# Mutating a minibinder against an alphaproteobacterial carrier domain-containing protein

The target is a carrier domain-containing protein from Alphaproteobacteria.

Target sequence: MQAIQELVAPDTSLTAAPSLQYDVMREIFTLLAPYNAGGKTITPQTVISKGLTVDSLTIMDVIMELEDRFDVTIPMHVAADIVTIDQLAEAVVSQRARR

Starting binder: SPRLRKLAMIAFLDHVKASLRRLIKAGVPREHRQEFRDELLGEYEKVMADVARAVPEDLDDSPEIAAIVADVAAELERIANRLLREFRRRYGNN

The two are predicted to dock like this:
């Protein structure tokens, strides 16, 4: 019994990577919530440009806010390939790790 | 040329972001920052129309792509800097 309780889940229990990804994902949902006028369920797989009513200036504002909040720079060659919310979160986490 | 258009768009977006951050720092109000973006987008469209007339669509696998993108990026930089100076002067706090 005690051996099972002492086993830590594999890499998912590491606090640095999972908690940063959770914080980043939470902020992305918070920043995008005003643009979900239809009340659709937003998930990490939501396509940003199609699942929400956002334009390119709004997407740029969100990216810049994330850069400021997490103290990273997201290069536009990275940003140009981002399609879904989880890809945006991965970009922020990846750029944070490169600091 | 899909690759040329993508690389030019990336360069354009880099200049938009850099310019918007400078306008925010200079105290330019949001409505004029939106106006700046719209003007720079119009200039980008003019540049890309010129490229479309001068550059064959089947150039995607040519080494010339990098040089053309560099020329576009340099022209966009000059345009963005001119617009940035105008908007900072007209609407900035300094």

Every structure and effect described here is computed from predicted models of the interface, not measured.

## Arg30 to Gln

The first mutant puts glutamine in place of Arg30, a residue on the binder's second helix that forms a salt bridge with target Asp61. Predicted affinity is about the same. Gln30 makes no lasting target contact, so this bridge seems dispensable. The starting design remains the parent sequence.

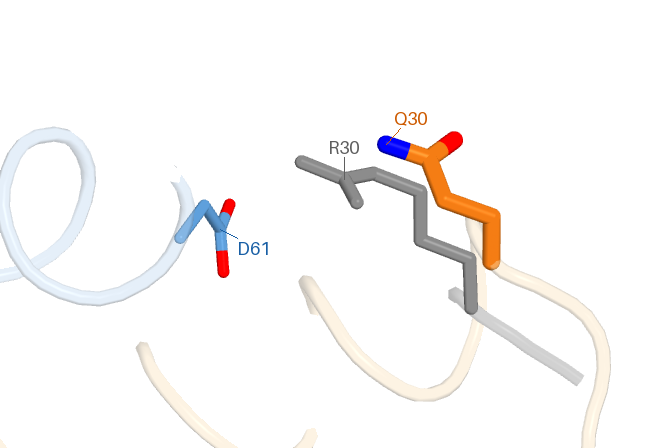
Glutamine in place of Arg30 near target Asp61, with the old side chain gray, the new one orange and target residues blue. Here and below, any dashes link polar atoms that lie close in one sampled model; the text goes by what most predictions agree on, which may be fewer bonds.

## Ile10 to Val, Leu13 to Ile

On the binder's first helix, valine goes in place of Ile10 and isoleucine in place of Leu13. Ile10 rests against target Met76, His77 and Ala80, and Leu13 against Met60 and Met76. Predicted binding is much weaker, with no reliable placement of the binder. Both replacements stay hydrophobic, which suggests that shape matters at one or both positions.

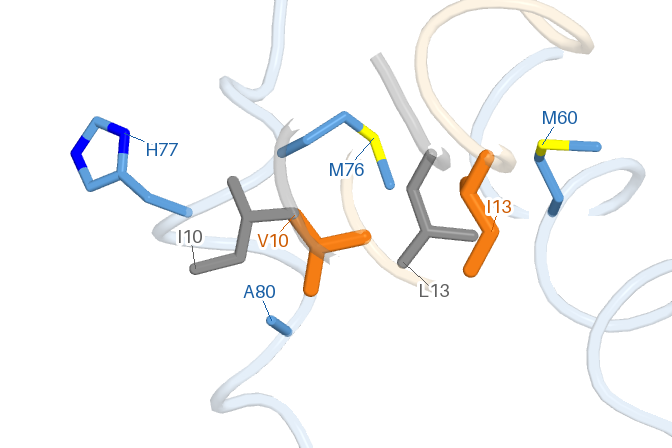
Valine in place of Ile10 and isoleucine in place of Leu13, with target Met60, Met76, His77 and Ala80.

## Leu13 to Phe, Asp14 to Ile

This mutant has phenylalanine in place of Leu13 and isoleucine in place of Asp14, neighbors that both touch target Met76. The predicted loss is large, and the binding geometry is uncertain. The ring may crowd the target's methionines, though either mutation could be responsible.

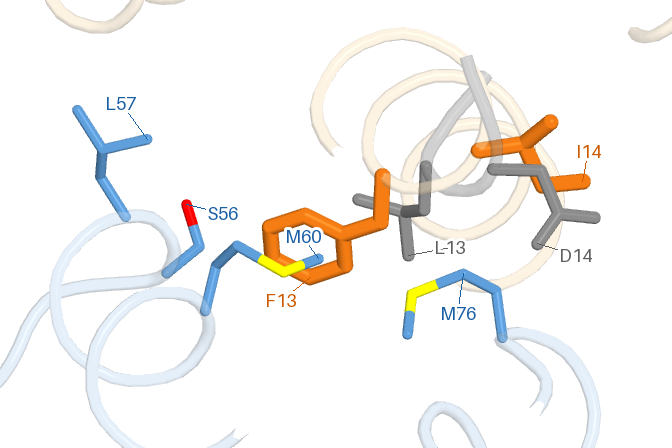
Phenylalanine in place of Leu13 and isoleucine in place of Asp14, with target Ser56, Leu57, Met60 and Met76.

## Asp14 to Ala

Alanine in place of Asp14 shortens a side chain lying against target Met76. Predicted binding is essentially unchanged, and the mutation is not kept. Ala14 still reaches that methionine, so the contact apparently needs no negative charge.

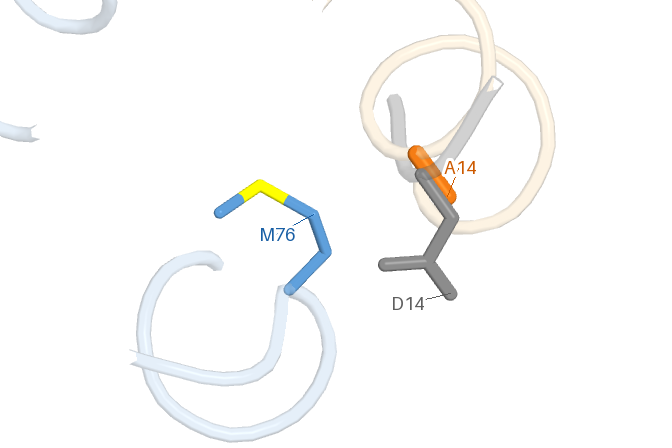
Alanine in place of Asp14, with target Met76.

## Lys6 to Arg, Leu20 to Arg

Arginine goes in place of both Lys6, which pairs with target Asp81, and Leu20, which meets target Met64 farther along the binder's first helix. Predicted affinity is far lower, and the new contacts cannot be trusted. Burying a charge against methionine is a plausible cost, but the pair does not isolate it.

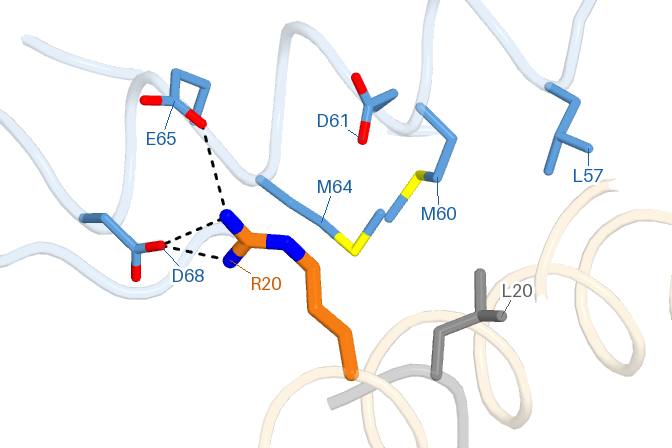
Arginine in place of Leu20, with target residues including Met60, Asp61 and Met64.

## Asp14 to Leu, Leu20 to Tyr

Leucine in place of Asp14 and tyrosine in place of Leu20 change the side chains facing target Met76 and Met64, respectively. The result is a large predicted loss, without a well-defined complex. Tyrosine may be too bulky here, although Leu14 could also contribute.

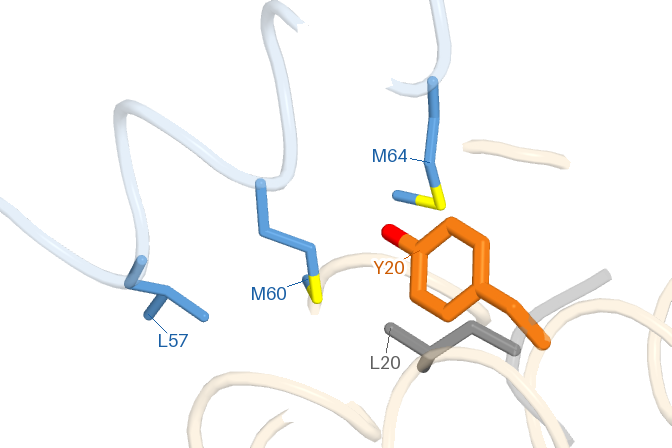
Tyrosine in place of Leu20, with target Leu57, Met60 and Met64.

## Leu13 to Tyr, Asp14 to Arg

Next come tyrosine in place of Leu13 and arginine in place of Asp14. Both original residues touch target Met76, and the leucine also meets Met60. The pair is predicted to weaken binding greatly, leaving the binder's position unclear. Two larger side chains may be more than this patch can accommodate.

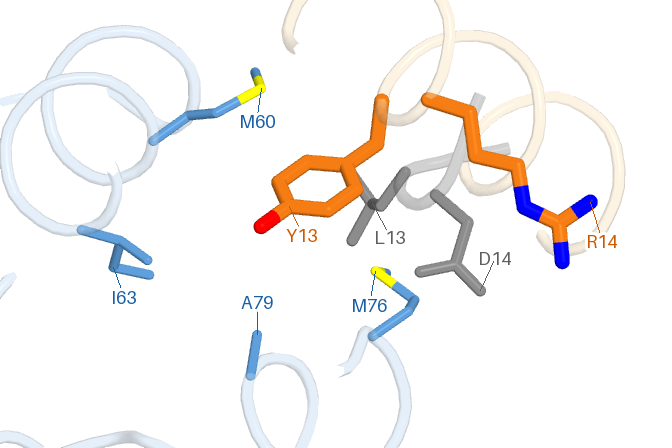
Tyrosine in place of Leu13 and arginine in place of Asp14, with target Met60, Ile63, Met76 and Ala79.

## Lys6 to Arg, Met9 to Tyr

The first helix receives arginine in place of Lys6, the partner of target Asp81, and tyrosine in place of Met9, which has no consistent target contact. Predicted affinity is higher, and this mutant becomes the parent sequence.

Arg6 keeps the salt bridge, while Tyr9 grazes target Ser56. Arginine's broad charged group may suit the carboxylate, or the ring may fill out the interface edge, and neither can be credited alone. Since arginine is acceptable here, Arg20 looks the likelier cause of the earlier double-arginine loss.

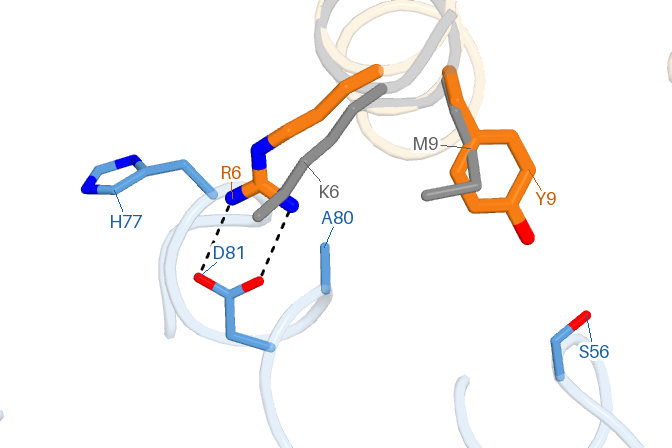
Arginine in place of Lys6 and tyrosine in place of Met9, with target Ser56, His77, Ala80 and Asp81.

## Leu20 to Ile, Asp38 to Trp

This mutant carries isoleucine in place of Leu20, against target Met64, and tryptophan in place of Asp38, a second-helix residue that brushes target Leu57. Predicted binding is weaker than for the new parent sequence. Both replacements keep those contacts, which leaves the loss unexplained.

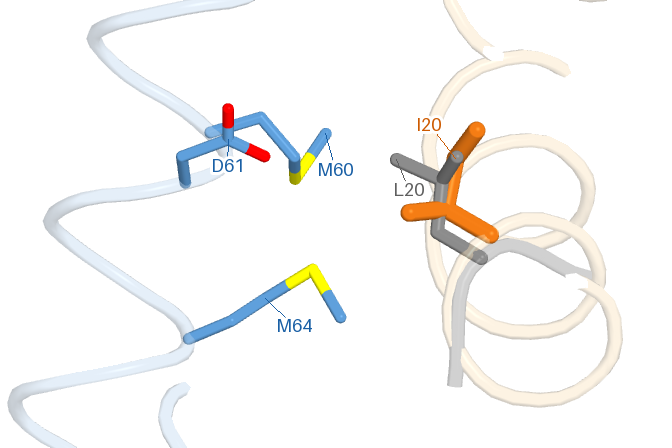
Isoleucine in place of Leu20, with target Met60, Asp61 and Met64.

## Leu20 to Val

Valine in place of Leu20 changes only the residue facing target Met64. It brings a predicted loss. Val20 still touches that methionine, and binder Val16 gains a contact with target Met60. Like isoleucine, valine branches next to the backbone, so it may fit this helical site less well than leucine.

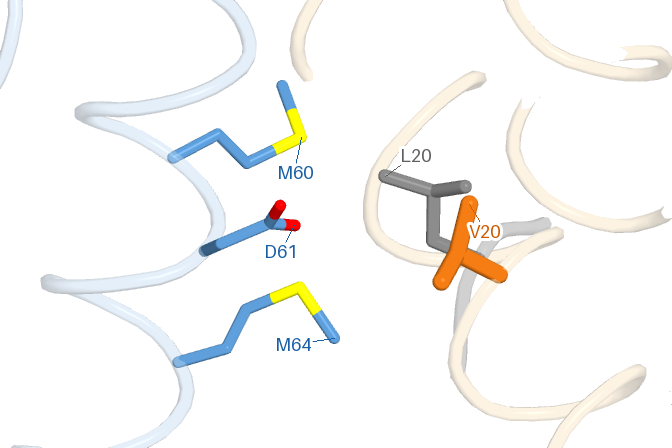
Valine in place of Leu20, with target Met60, Asp61 and Met64.

## Ile10 to Phe, Ala74 to Pro

Phenylalanine goes in place of Ile10, now lying against target Met76 and His77, and proline in place of Ala74, a third-helix residue with no regular target partner. Predicted affinity is lower. Yet Phe10 keeps both contacts and adds target Ala80, while binder Asp14 gains a hydrogen bond to the target's Met76 backbone. Proline often disrupts helices and may be the cost, so the ring's own effect remains unknown.

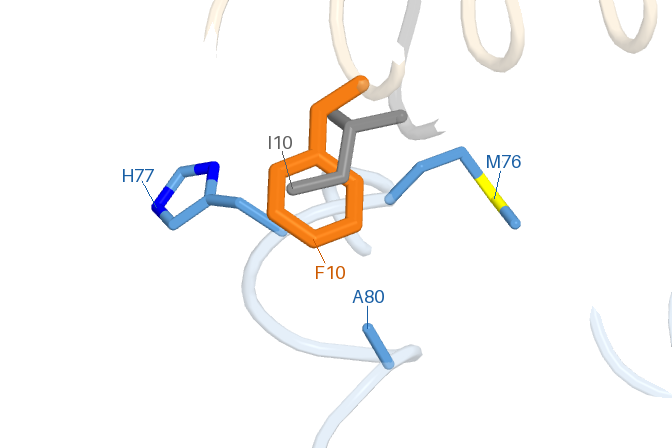
Phenylalanine in place of Ile10, with target Met76, His77 and Ala80.

## Arg37 to Ile

On the binder's second helix, isoleucine goes in place of Arg37, which leans against target Leu57. The mutation is predicted to strengthen binding, and it joins Arg6 and Tyr9 in the parent sequence.

Ile37 holds the same contact, and a compact hydrophobic side chain probably suits a leucine better than a flexible, charged one does. Binder Arg30 loses its bridge to target Asp61 and in this design pairs with target Asp55.

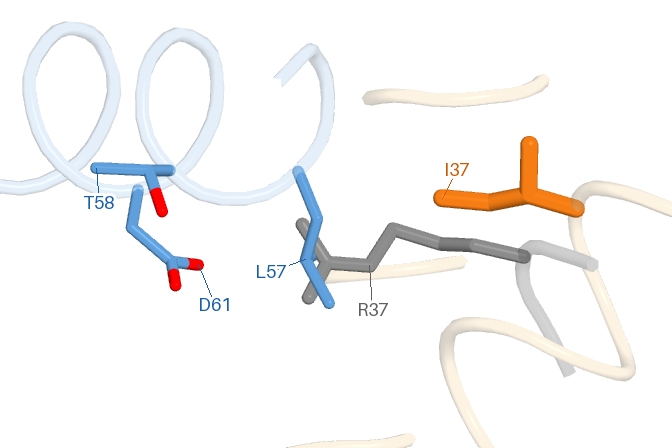
Isoleucine in place of Arg37, with target Leu57, Thr58 and Asp61.

## Phe12 to Lys, Arg88 to Ile

Lysine in place of Phe12 and isoleucine in place of Arg88 alter the binder's first and third helices, at sites with no persistent target contact. Predicted binding is far weaker. Neither new residue engages the target, and binder Arg30 regains its bridge to target Asp61, so the contacts offer no explanation. Phe12 may instead support the binder's own fold.

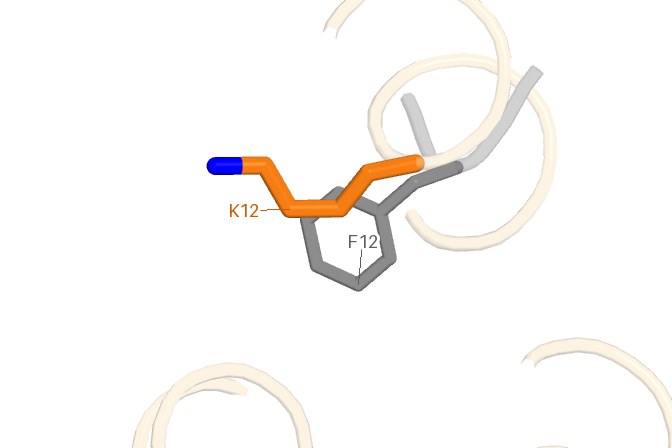
Lysine in place of Phe12, with no target residue close enough to show.

## Ile24 to Lys, Glu86 to Arg

Here lysine goes in place of Ile24, which skims target Asp61 and Met64 from the first helix, and arginine in place of Glu86, off the interface on the third. Predicted affinity hardly moves, and the parent sequence stays. Binder Lys24 and Arg33 both form salt bridges with target Asp61, Arg86 remains uninvolved, and binder Leu13 loses touch with target Met60. These changes may cancel, or the bridges may be worth little.

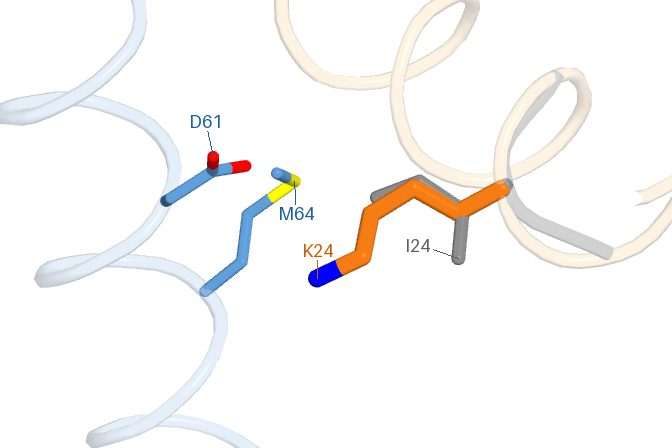
Lysine in place of Ile24, with target Asp61 and Met64.

## Phe12 to Lys, Asp14 to Ala

Lysine in place of Phe12, which has no steady target partner, now comes with alanine in place of Asp14, which touches target Met76 and hydrogen-bonds to its backbone. A large predicted loss follows.

Ala14 keeps the contact but loses the hydrogen bond. Binder Tyr9 and Leu13 reach target Ala80, and binder Arg30 again bridges to target Asp61. The lost bond may matter, but alanine is neutral in the starting design and both Lys12 mutants fare badly, pointing toward Phe12.

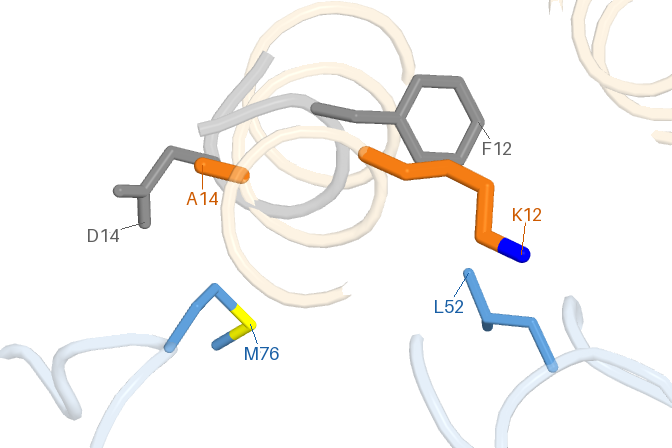
Lysine in place of Phe12 and alanine in place of Asp14, with target Leu52 and Met76.

## Arg6 to Leu, Gln34 to Glu

This mutant puts leucine in place of Arg6, the partner of target Asp81, and glutamate in place of Gln34, which lightly contacts target Leu57 from the second helix. Predicted binding is weaker. Leu6 makes no stable contact, while Glu34 settles against target Leu57 with its negative charge near target Asp55. The missing bridge and the repulsion could each contribute.

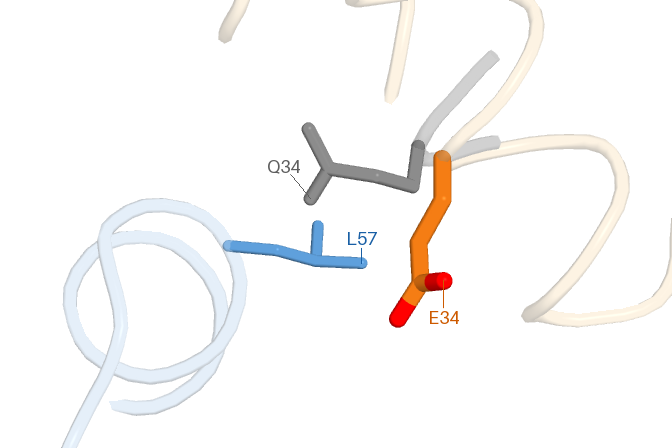
Glutamate in place of Gln34, with target Leu57.

## Leu13 to Ile, Arg21 to Val

Isoleucine goes in place of Leu13, against target Met60 and Met76, and valine in place of Arg21. That first-helix arginine lies along target Met64, hydrogen-bonds to its backbone and forms salt bridges with target Glu67 and Asp68. Predicted affinity is much lower, with no dependable bound arrangement. Valine cannot supply those polar interactions, but Ile13 also appears in an earlier large loss, so either may be responsible.

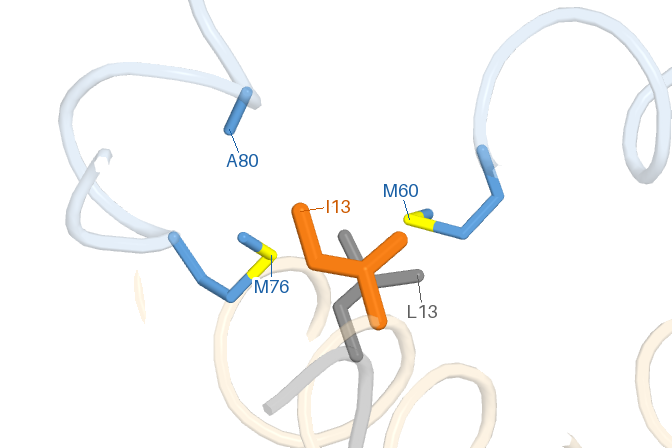
Isoleucine in place of Leu13, with target Met60, Met76 and Ala80.

## Leu13 to Lys, Arg21 to Ile

Facing the same target methionines and acids, the binder now has lysine in place of Leu13 and isoleucine in place of Arg21. These mutations are predicted to weaken binding sharply, and the complex is too uncertain to interpret. They probably put a charge on a hydrophobic patch while removing one from an acidic patch.

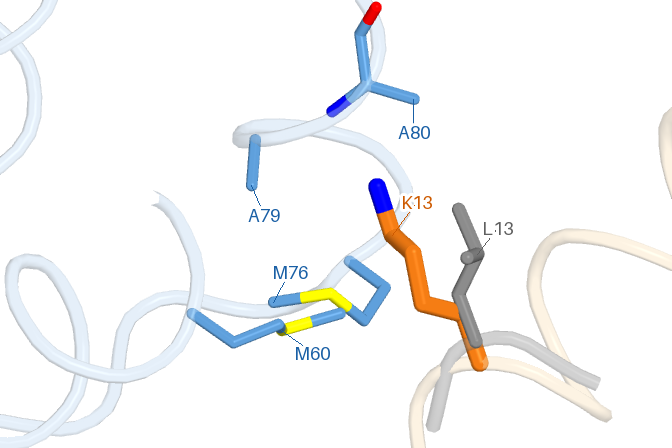
Lysine in place of Leu13, laid onto the parent sequence's pose, with target Met60, Met76, Ala79 and Ala80.

## Arg21 to Asn, Arg30 to Met

Asparagine goes in place of Arg21, the partner of target Met64, Glu67 and Asp68. Methionine goes in place of Arg30, which bridges to target Asp55, touches Leu57 and hydrogen-bonds to Thr58. The predicted loss is large, and the binder finds no convincing position. Losing Arg21 seems the likelier cause, since the starting design tolerates Gln30, though Arg30 has different partners there.

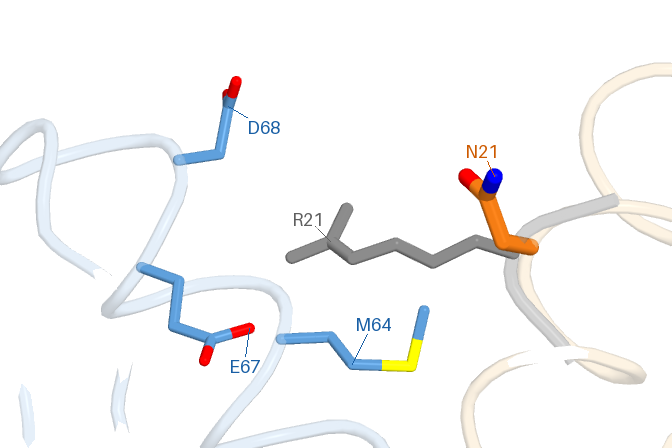
Asparagine in place of Arg21, with target Met64, Glu67 and Asp68.

## The design with Arg6, Tyr9 and Ile37

The best design carries arginine in place of Lys6, tyrosine in place of Met9 and isoleucine in place of Arg37. Its predicted binding is far stronger than the starting design's, and its interface is modelled with confidence.

Final binder: SPRLRRLAYIAFLDHVKASLRRLIKAGVPREHRQEFIDELLGEYEKVMADVARAVPEDLDDSPEIAAIVADVAAELERIANRLLREFRRRYGNN

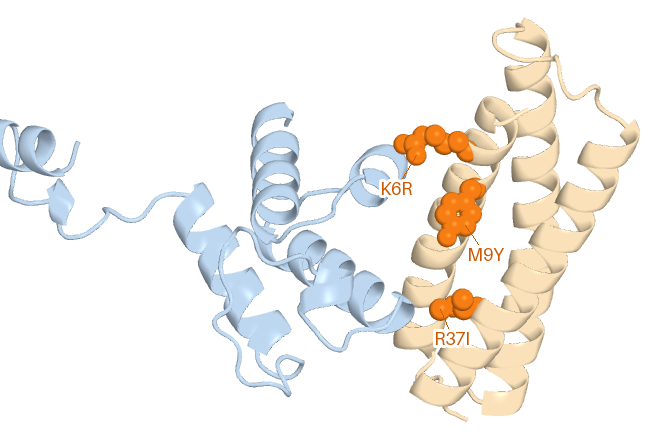
The final complex, with the target pale blue, the binder pale orange and the mutated side chains as orange spheres.

## What this target wants

The predictions favor a hydrophobic stripe on the binder's first helix, where Ile10, Leu13, Val16 and Leu20 cover target Met60, Met64 and Met76. Leucine looks best at positions 13 and 20, although position 13 is never changed alone. On the second helix, isoleucine is preferred to arginine at position 37, against target Leu57.

Around that stripe, the models favor long, positively charged side chains. Binder Arg6 pairs with target Asp81, Lys17 with Glu67, Arg21 with Glu67 and Asp68, and Arg30 with Asp55. Lys17, which is never mutated, also touches all three methionines and hydrogen-bonds to the backbone of target Ile74. Arg6 and Tyr9 are supported as a pair, while extra bridges to target Asp61 bring no clear predicted gain.

The predictions argue against charged, aromatic or beta-branched residues at binder positions 13 and 20, against removing Arg21, and more tentatively against negative charge near target Asp55. They also favor keeping Phe12 and avoiding proline in the third helix, probably because the interface depends on the fold behind it.